Interviewer: The target is the bacterial competence protein ComEA.

Target sequence: MSTHLSVRRAVQVLICSLLPASVWAGPVDINSADAATIAKELQGIGLSKAQDIVEYREKNGAFKSADELRKIKGIGAKTLERNRVNIRMDSATAGARKGG

Starting minibinder: SLEEEIQNILDDIVQEILVKVKKKHPNLSPEKIAKIAKKLLREEYGLDVKSATFDKKDDEFDVIVTVGGRDFELEFSLEAVKDAVKKAIAAENQ

Folding the sequences together gives this model.
Amino acid sequence: MSTHLSVRRAVQVLICSLLPASVWAGPVDINSADAATIAKELQGIGLSKAQDIVEYREKNGAFKSADELRKIKGIGAKTLERNRVNIRMDSATAGARKGG
Amino acid sequence: SLEEEIQNILDDIVQEILVKVKKKHPNLSPEKIAKIAKKLLREEYGLDVKSATFDKKDDEFDVIVTVGGRDFELEFSLEAVKDAVKKAIAAENQ
């Protein structure tokens, strides 16, 4: 009994140790991060969609909620929910100022 | 990547068709809009559309297109389509 349980836990620990780096991808601030960072940190959002996110916030002002991402072509509920824990809106970037 | 480029092209084509259908038929249910969009995607672009549906729970169009044996899932909120229709109408009036 105990030996079987111990082997099962060792396998679970090994599996958790092999989780992809994307599980630990850090939060990204969609109001300030550049397109390359957004594309790297959010799943299902490539460089082109990440550029659309940056253009959207430059034209329309900072995102007020993660749900506003659904206004971007190709970003829907499934993509949003998969990424929701990694989406931050800590700054109000609305213009040409790019890190300087 | 090639997959990302295909995804982007499909996103553009499918949104354009959804906008065209929604603009032409503003009072049709989204389910019927999806059905017409599927037909046009097949007929005008020759796309292998596996499905085109409207998800009432999430209020969005879900389209699956097969390219080279790969399925690409495409998502468009009803709000995004409506906004694109408004922009298209505004552009025509200029």

All structures and binding effects here are computed, and none has been tested experimentally.

The first trial is Q15I+E75T+S77P. Binder Q15 touches target K73, S77 hydrogen-bonds to target R70's backbone, and E75 to the backbone of target G74, G76, K78 and T79. True or false: predicted binding weakens.

Designer: True, drastically, with no reliable docking. Threonine may be too short to replace glutamate, and proline may distort the strand, but the effects are inseparable.

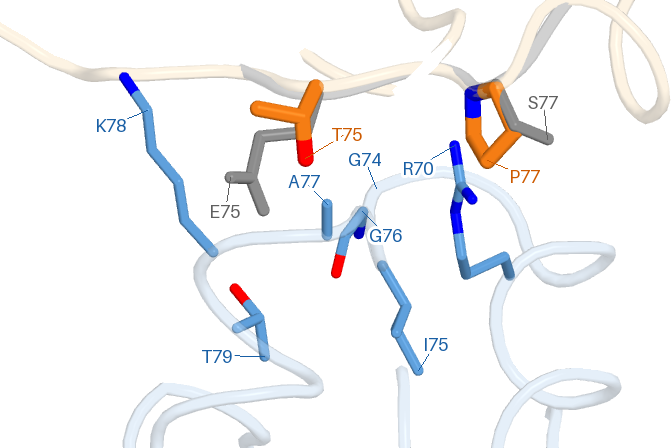
E75T and S77P overlaid on the earlier pose near target R70 and G74–T79, with old side chains gray, new ones orange and the target blue. These views use one predicted model apiece and draw its polar contacts as dashes; the text goes by what most predictions agree on, which may be fewer bonds.

Interviewer: Assume E60F+E75G is introduced. Both glutamates sit on binder strands, and E60 bonds to target R70 and A77's backbone. Is binding predicted to drop?

Designer: Yes, steeply, and the placement becomes uncertain. Neither replacement offers the carboxylate those polar sites probably need.

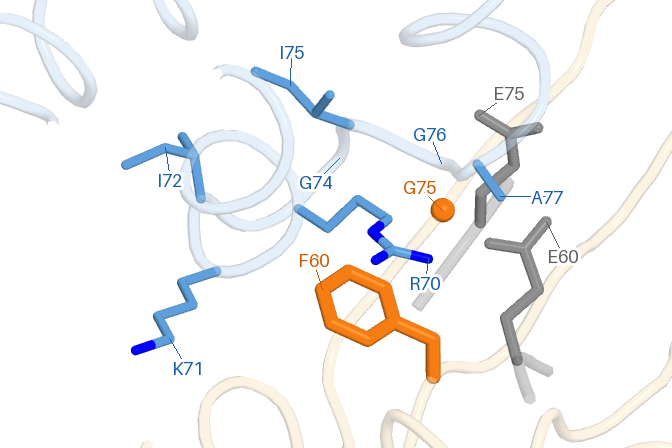
E60F and E75G beside target R70 and G74–A77.

Interviewer: I'm considering ordering Q7Y+D58S. Binder Q7, on the first helix, grazes target K49, while loop residue D58 touches target R70 and A77. Is predicted binding better or worse?

Designer: Far worse. No trustworthy complex emerges, and the old contacts don't explain why.

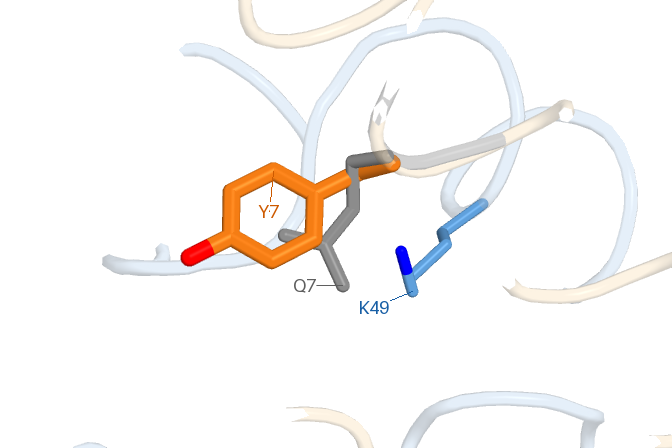
Q7Y overlaid on the earlier pose near target K49.

Interviewer: Next is D58V+A80G. D58 bonds to target R70 through its backbone, and A80, on the binder's third helix, meets target K71. Does the modelled complex tighten or loosen?

Designer: It tightens, and this becomes the parent, the design later edits build on. V58 keeps the backbone bond and A77 contact, G80 only brushes K71, and binder E60 gains packing against R70. Valine may suit A77's methyl group, though neither edit is isolated.

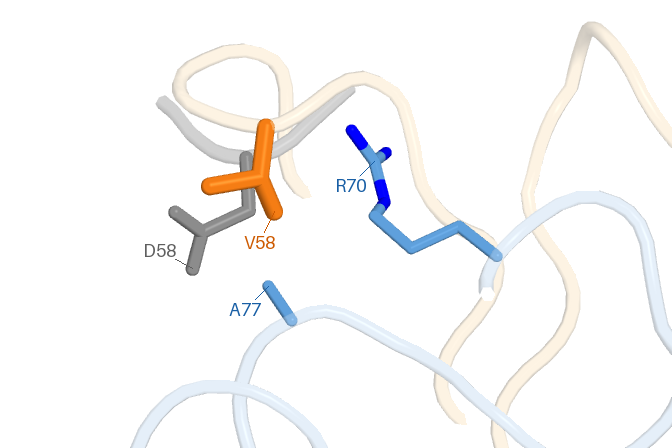
D58V beside target R70 and A77.

Interviewer: In Q7E+F76T, Q7 skims target K49 and strand residue F76 rests against target K73. Would predicted binding be better or worse than the parent's?

Designer: Worse. E7 gains a salt bridge with K49, but T76 has no lasting contact and binder S77 loses its packing against target R70. Losing the ring against lysine's hydrocarbon stem plausibly outweighs the new charge pair.

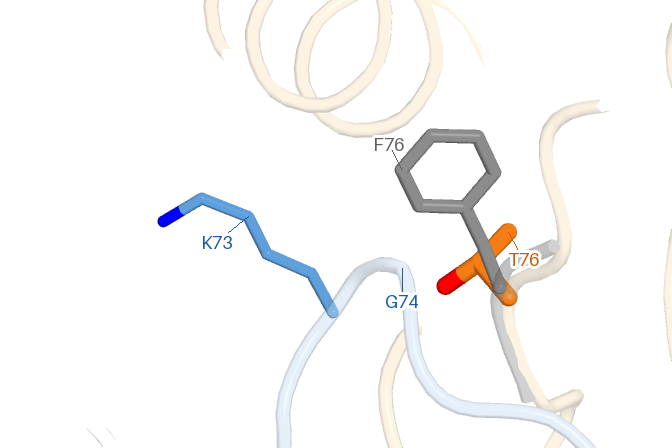
F76T beside target K73 and G74.

Interviewer: Now D11I+V58E. Helical D11 forms a salt bridge with target K49, and V58 contacts target R70 and A77. True or false: modelled binding falls below the parent's.

Designer: False; it is roughly equal, so the parent stays. I11 trades the bridge for packing against target K73 and G74. E58 keeps valine's contacts, while binder E60 packs less against R70. Gains and losses may cancel.

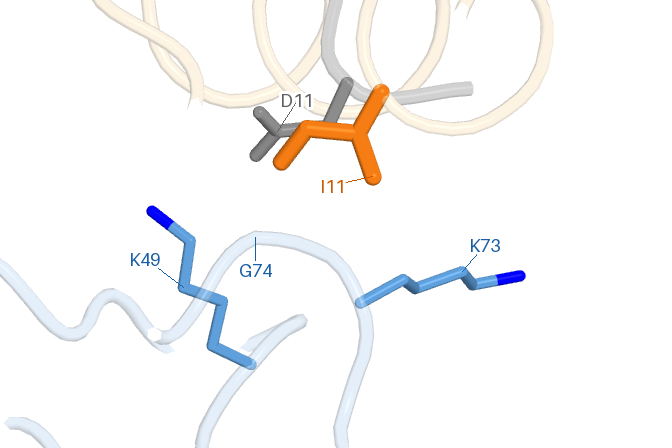
D11I among target K49, K73 and G74.

Interviewer: Suppose we make N8Q+E60F+D62N. N8 grazes target S48, E60 pairs with target R70, and D62 has no stable partner. Is binding predicted to drop?

Designer: Yes, sharply, with no dependable pose. E60F again accompanies a large loss, suggesting the acid matters, though other edits cloud both cases.

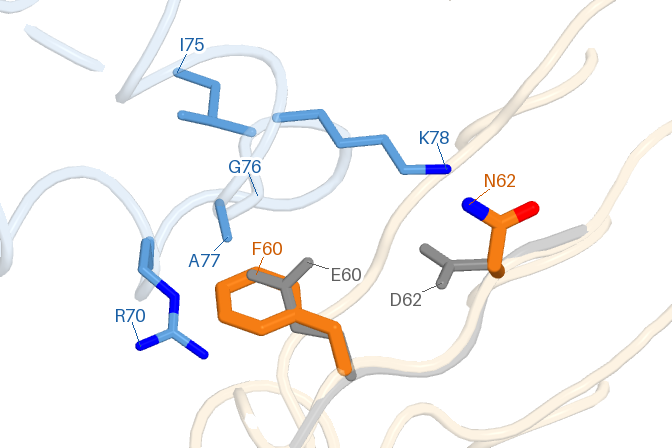
E60F and D62N overlaid on the parent's pose near target R70 and G76–K78.

Interviewer: What about ordering N8M+E75T? N8 lightly meets target S48, and E75 bonds along target G74–T79. Better or worse, by prediction?

Designer: Much worse, and the docking is unresolved. Glutamate appears to cap the target helix beginning at A77, accepting hydrogen bonds from exposed backbone NH groups. Threonine probably cannot reach them.

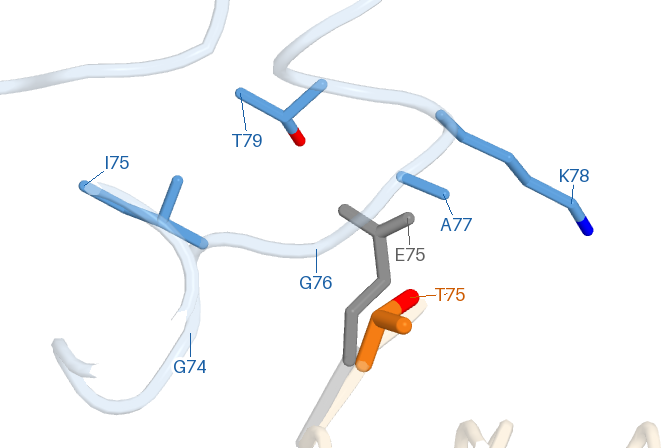
E75T overlaid on the parent's pose along target G74–T79.

Interviewer: N8S+E75H changes the same positions, facing target S48 and G74–T79. In the model, does the complex tighten or loosen?

Designer: It loosens greatly, leaving no credible arrangement. Histidine lacks the negative charge that would suit the start of a helix, though N8S could contribute.

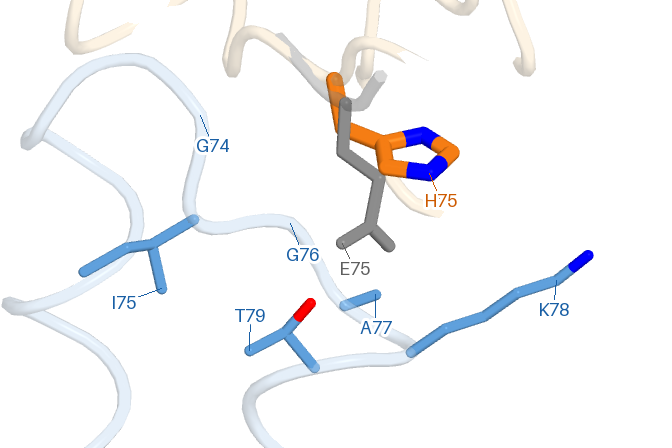
E75H beside target G74–T79.

Interviewer: Take Q7W+V58Y+E60V. Q7 brushes target K49, while V58 and E60 both touch target R70 and A77. Would predicted binding beat or trail the parent's?

Designer: It trails badly, without a settled pose. Valine cannot form E60's salt bridge, and the added rings might crowd the interface.

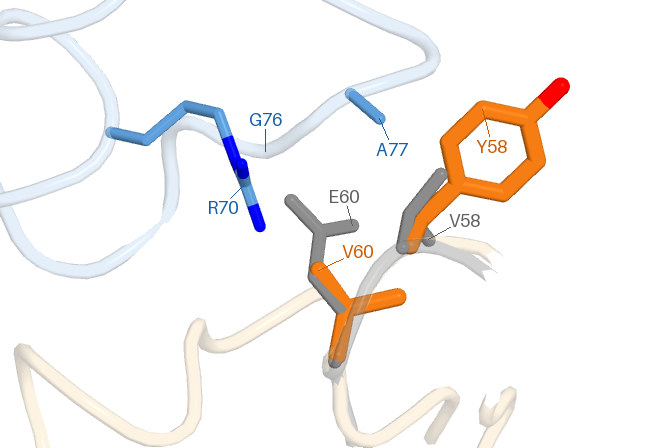
V58Y and E60V overlaid on the parent's pose near target R70, G76 and A77.

Interviewer: Next, N8S+D11I+S77W. N8 grazes target S48, D11 pairs with target K49, and S77 bonds to target R70's backbone. True or false: predicted binding weakens.

Designer: False; it strengthens, giving a new parent. S8 hydrogen-bonds to S48, I11 lies against target K73 and G74, and W77 against target R70 and K71. Binder E75 shifts a backbone bond from target G76 to A77. Covering the stems of basic residues probably helps, but no edit earns sole credit.

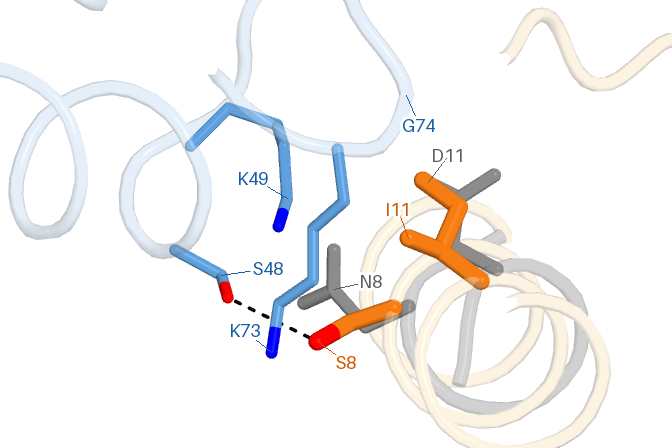
N8S and D11I near target S48, K49, K73 and G74.

Interviewer: Assume E4S+E75H. E4, on the first helix, skims target G46, and E75 bonds to target G74 and A77–T79. Is binding predicted to fall?

Designer: Yes, a long way. S4 sits against G46, but H75 merely touches target K78, with the hydrogen bonds gone. Binder F76 also leaves target K73, and salt bridges rearrange. New ones to K78 apparently cannot replace the cap.

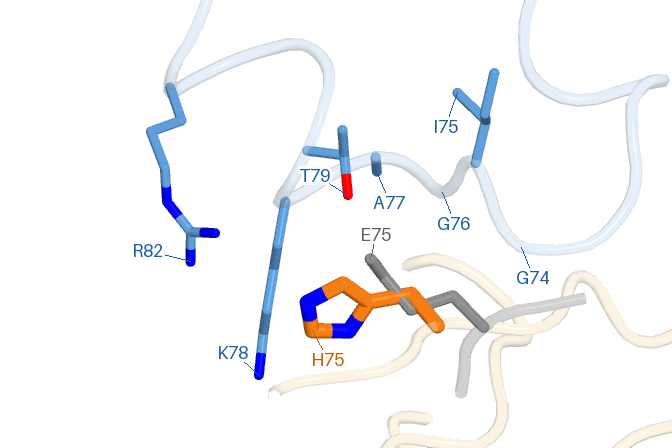
E75H near target G74–T79 and R82.

Interviewer: Should I order I11M+Q15A+E75D? I11 and Q15 both touch target K73, and E75 meets the helix start at target A77–T79. Is the prediction better or worse?

Designer: Far worse, with no convincing docking. Aspartate keeps the charge but is shorter, so reach may matter too. Disturbed packing around K73 could also be responsible.

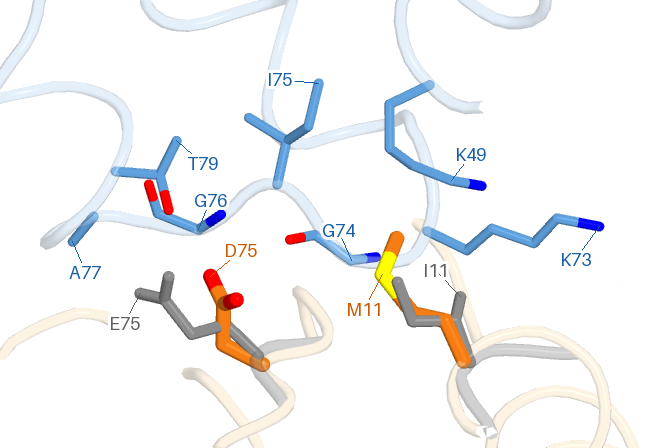
I11M and E75D overlaid on the parent's pose near target K49 and K73–A77.

Interviewer: Then Q7E+E60D. Q7 now has no persistent contact, and E60 engages target R70, G76 and A77. Does the modelled complex tighten or loosen?

Designer: It tightens, and both edits enter the parent. E7 bridges to target K49, unpaired since D11I. D60 packs less but keeps the R70 salt bridge and A77 backbone bond. A shorter acid seems sufficient here, while the gain may come from E7.

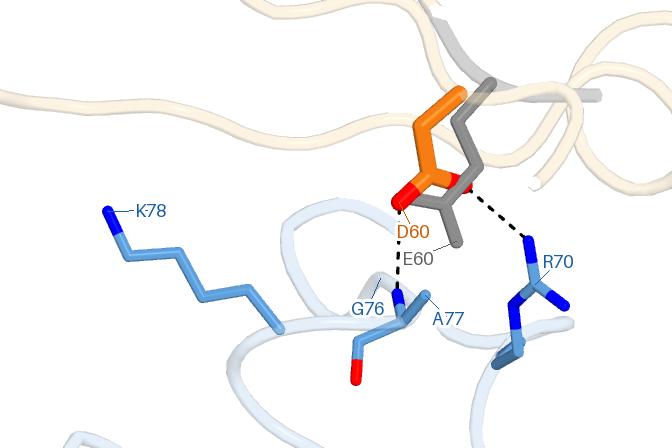
E60D beside target R70 and G76–K78.

Interviewer: With V58N+E75W, V58 touches target R70 and A77, and E75 bonds along target G74–T79. Would predicted binding be better or worse?

Designer: Much worse. N58 preserves valine's contacts. W75 keeps the backbone pairing with G74 and some packing, but loses the bonds to target A77–T79, and binder E73 loses its bridge to target K78. Bulk seemingly cannot substitute for capping.

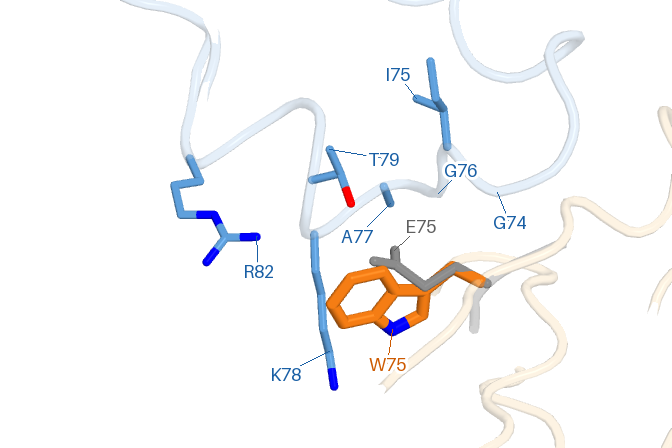
E75W near target G74–T79 and R82.

Interviewer: Consider I11L+F76W+W77F. I11 touches target K73 and G74, F76 target K73, and W77 target R70 and K71. True or false: computed binding weakens.

Designer: True, substantially. W76 gains contacts along target R70–G74, but F77 holds none steadily, L11 loses G74, and binder S8 loses its bond to target S48. The larger ring may displace its neighbors.

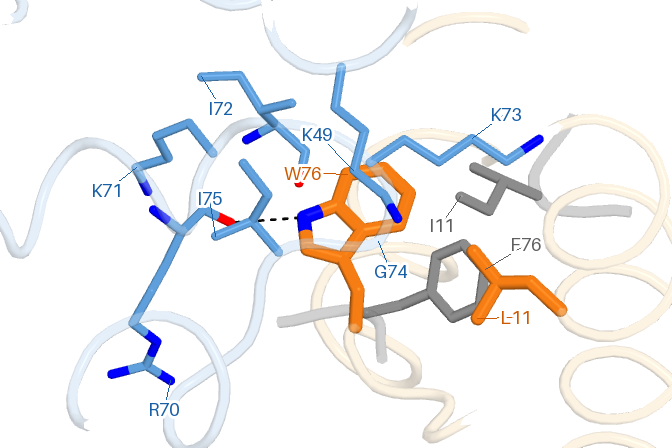
I11L and F76W near target K49 and R70–I75.

Interviewer: Which design comes out best?

Designer: The parent carrying Q7E+N8S+D11I+D58V+E60D+S77W+A80G. It has a confidently modelled interface and is predicted to bind far better than the start.

Final sequence: SLEEEIESILIDIVQEILVKVKKKHPNLSPEKIAKIAKKLLREEYGLDVKSATFDKKVDDFDVIVTVGGRDFELEFWLEGVKDAVKKAIAAENQ

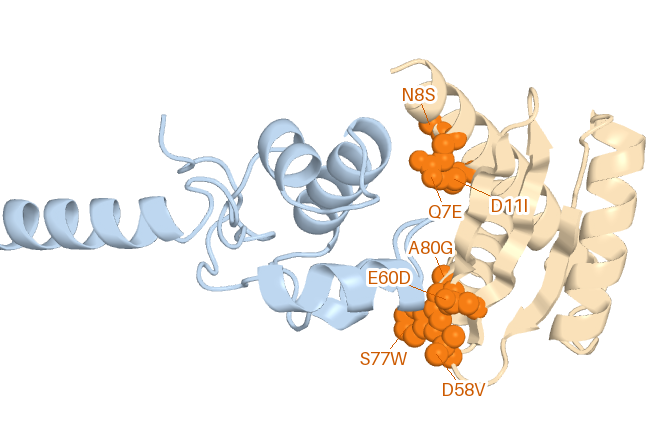
The final complex, with the target pale blue, the binder pale orange and changed side chains as orange spheres.

Interviewer: What does this target want from a binder?

Designer: The predictions favor glutamate at binder position 75, capping the helix at target A77–T79, and either acid at 60, facing target R70. Every variant replacing E75 or removing that second acid fares far worse, although always alongside other edits.

They also favor acids opposite the target's lysines: binder E7 with K49, D12 with K73, E73 with K78 and D83 with K71. Binder I11, Q15 and F76 cover target K73, W77 covers target R70 and K71, and a small polar S8 meets target S48. Position 58 bonds through its backbone, which several side chains preserve.

They argue against shrinking F76, reshuffling the rings at 76 and 77, and giving up the helix cap for bulk or salt bridges elsewhere.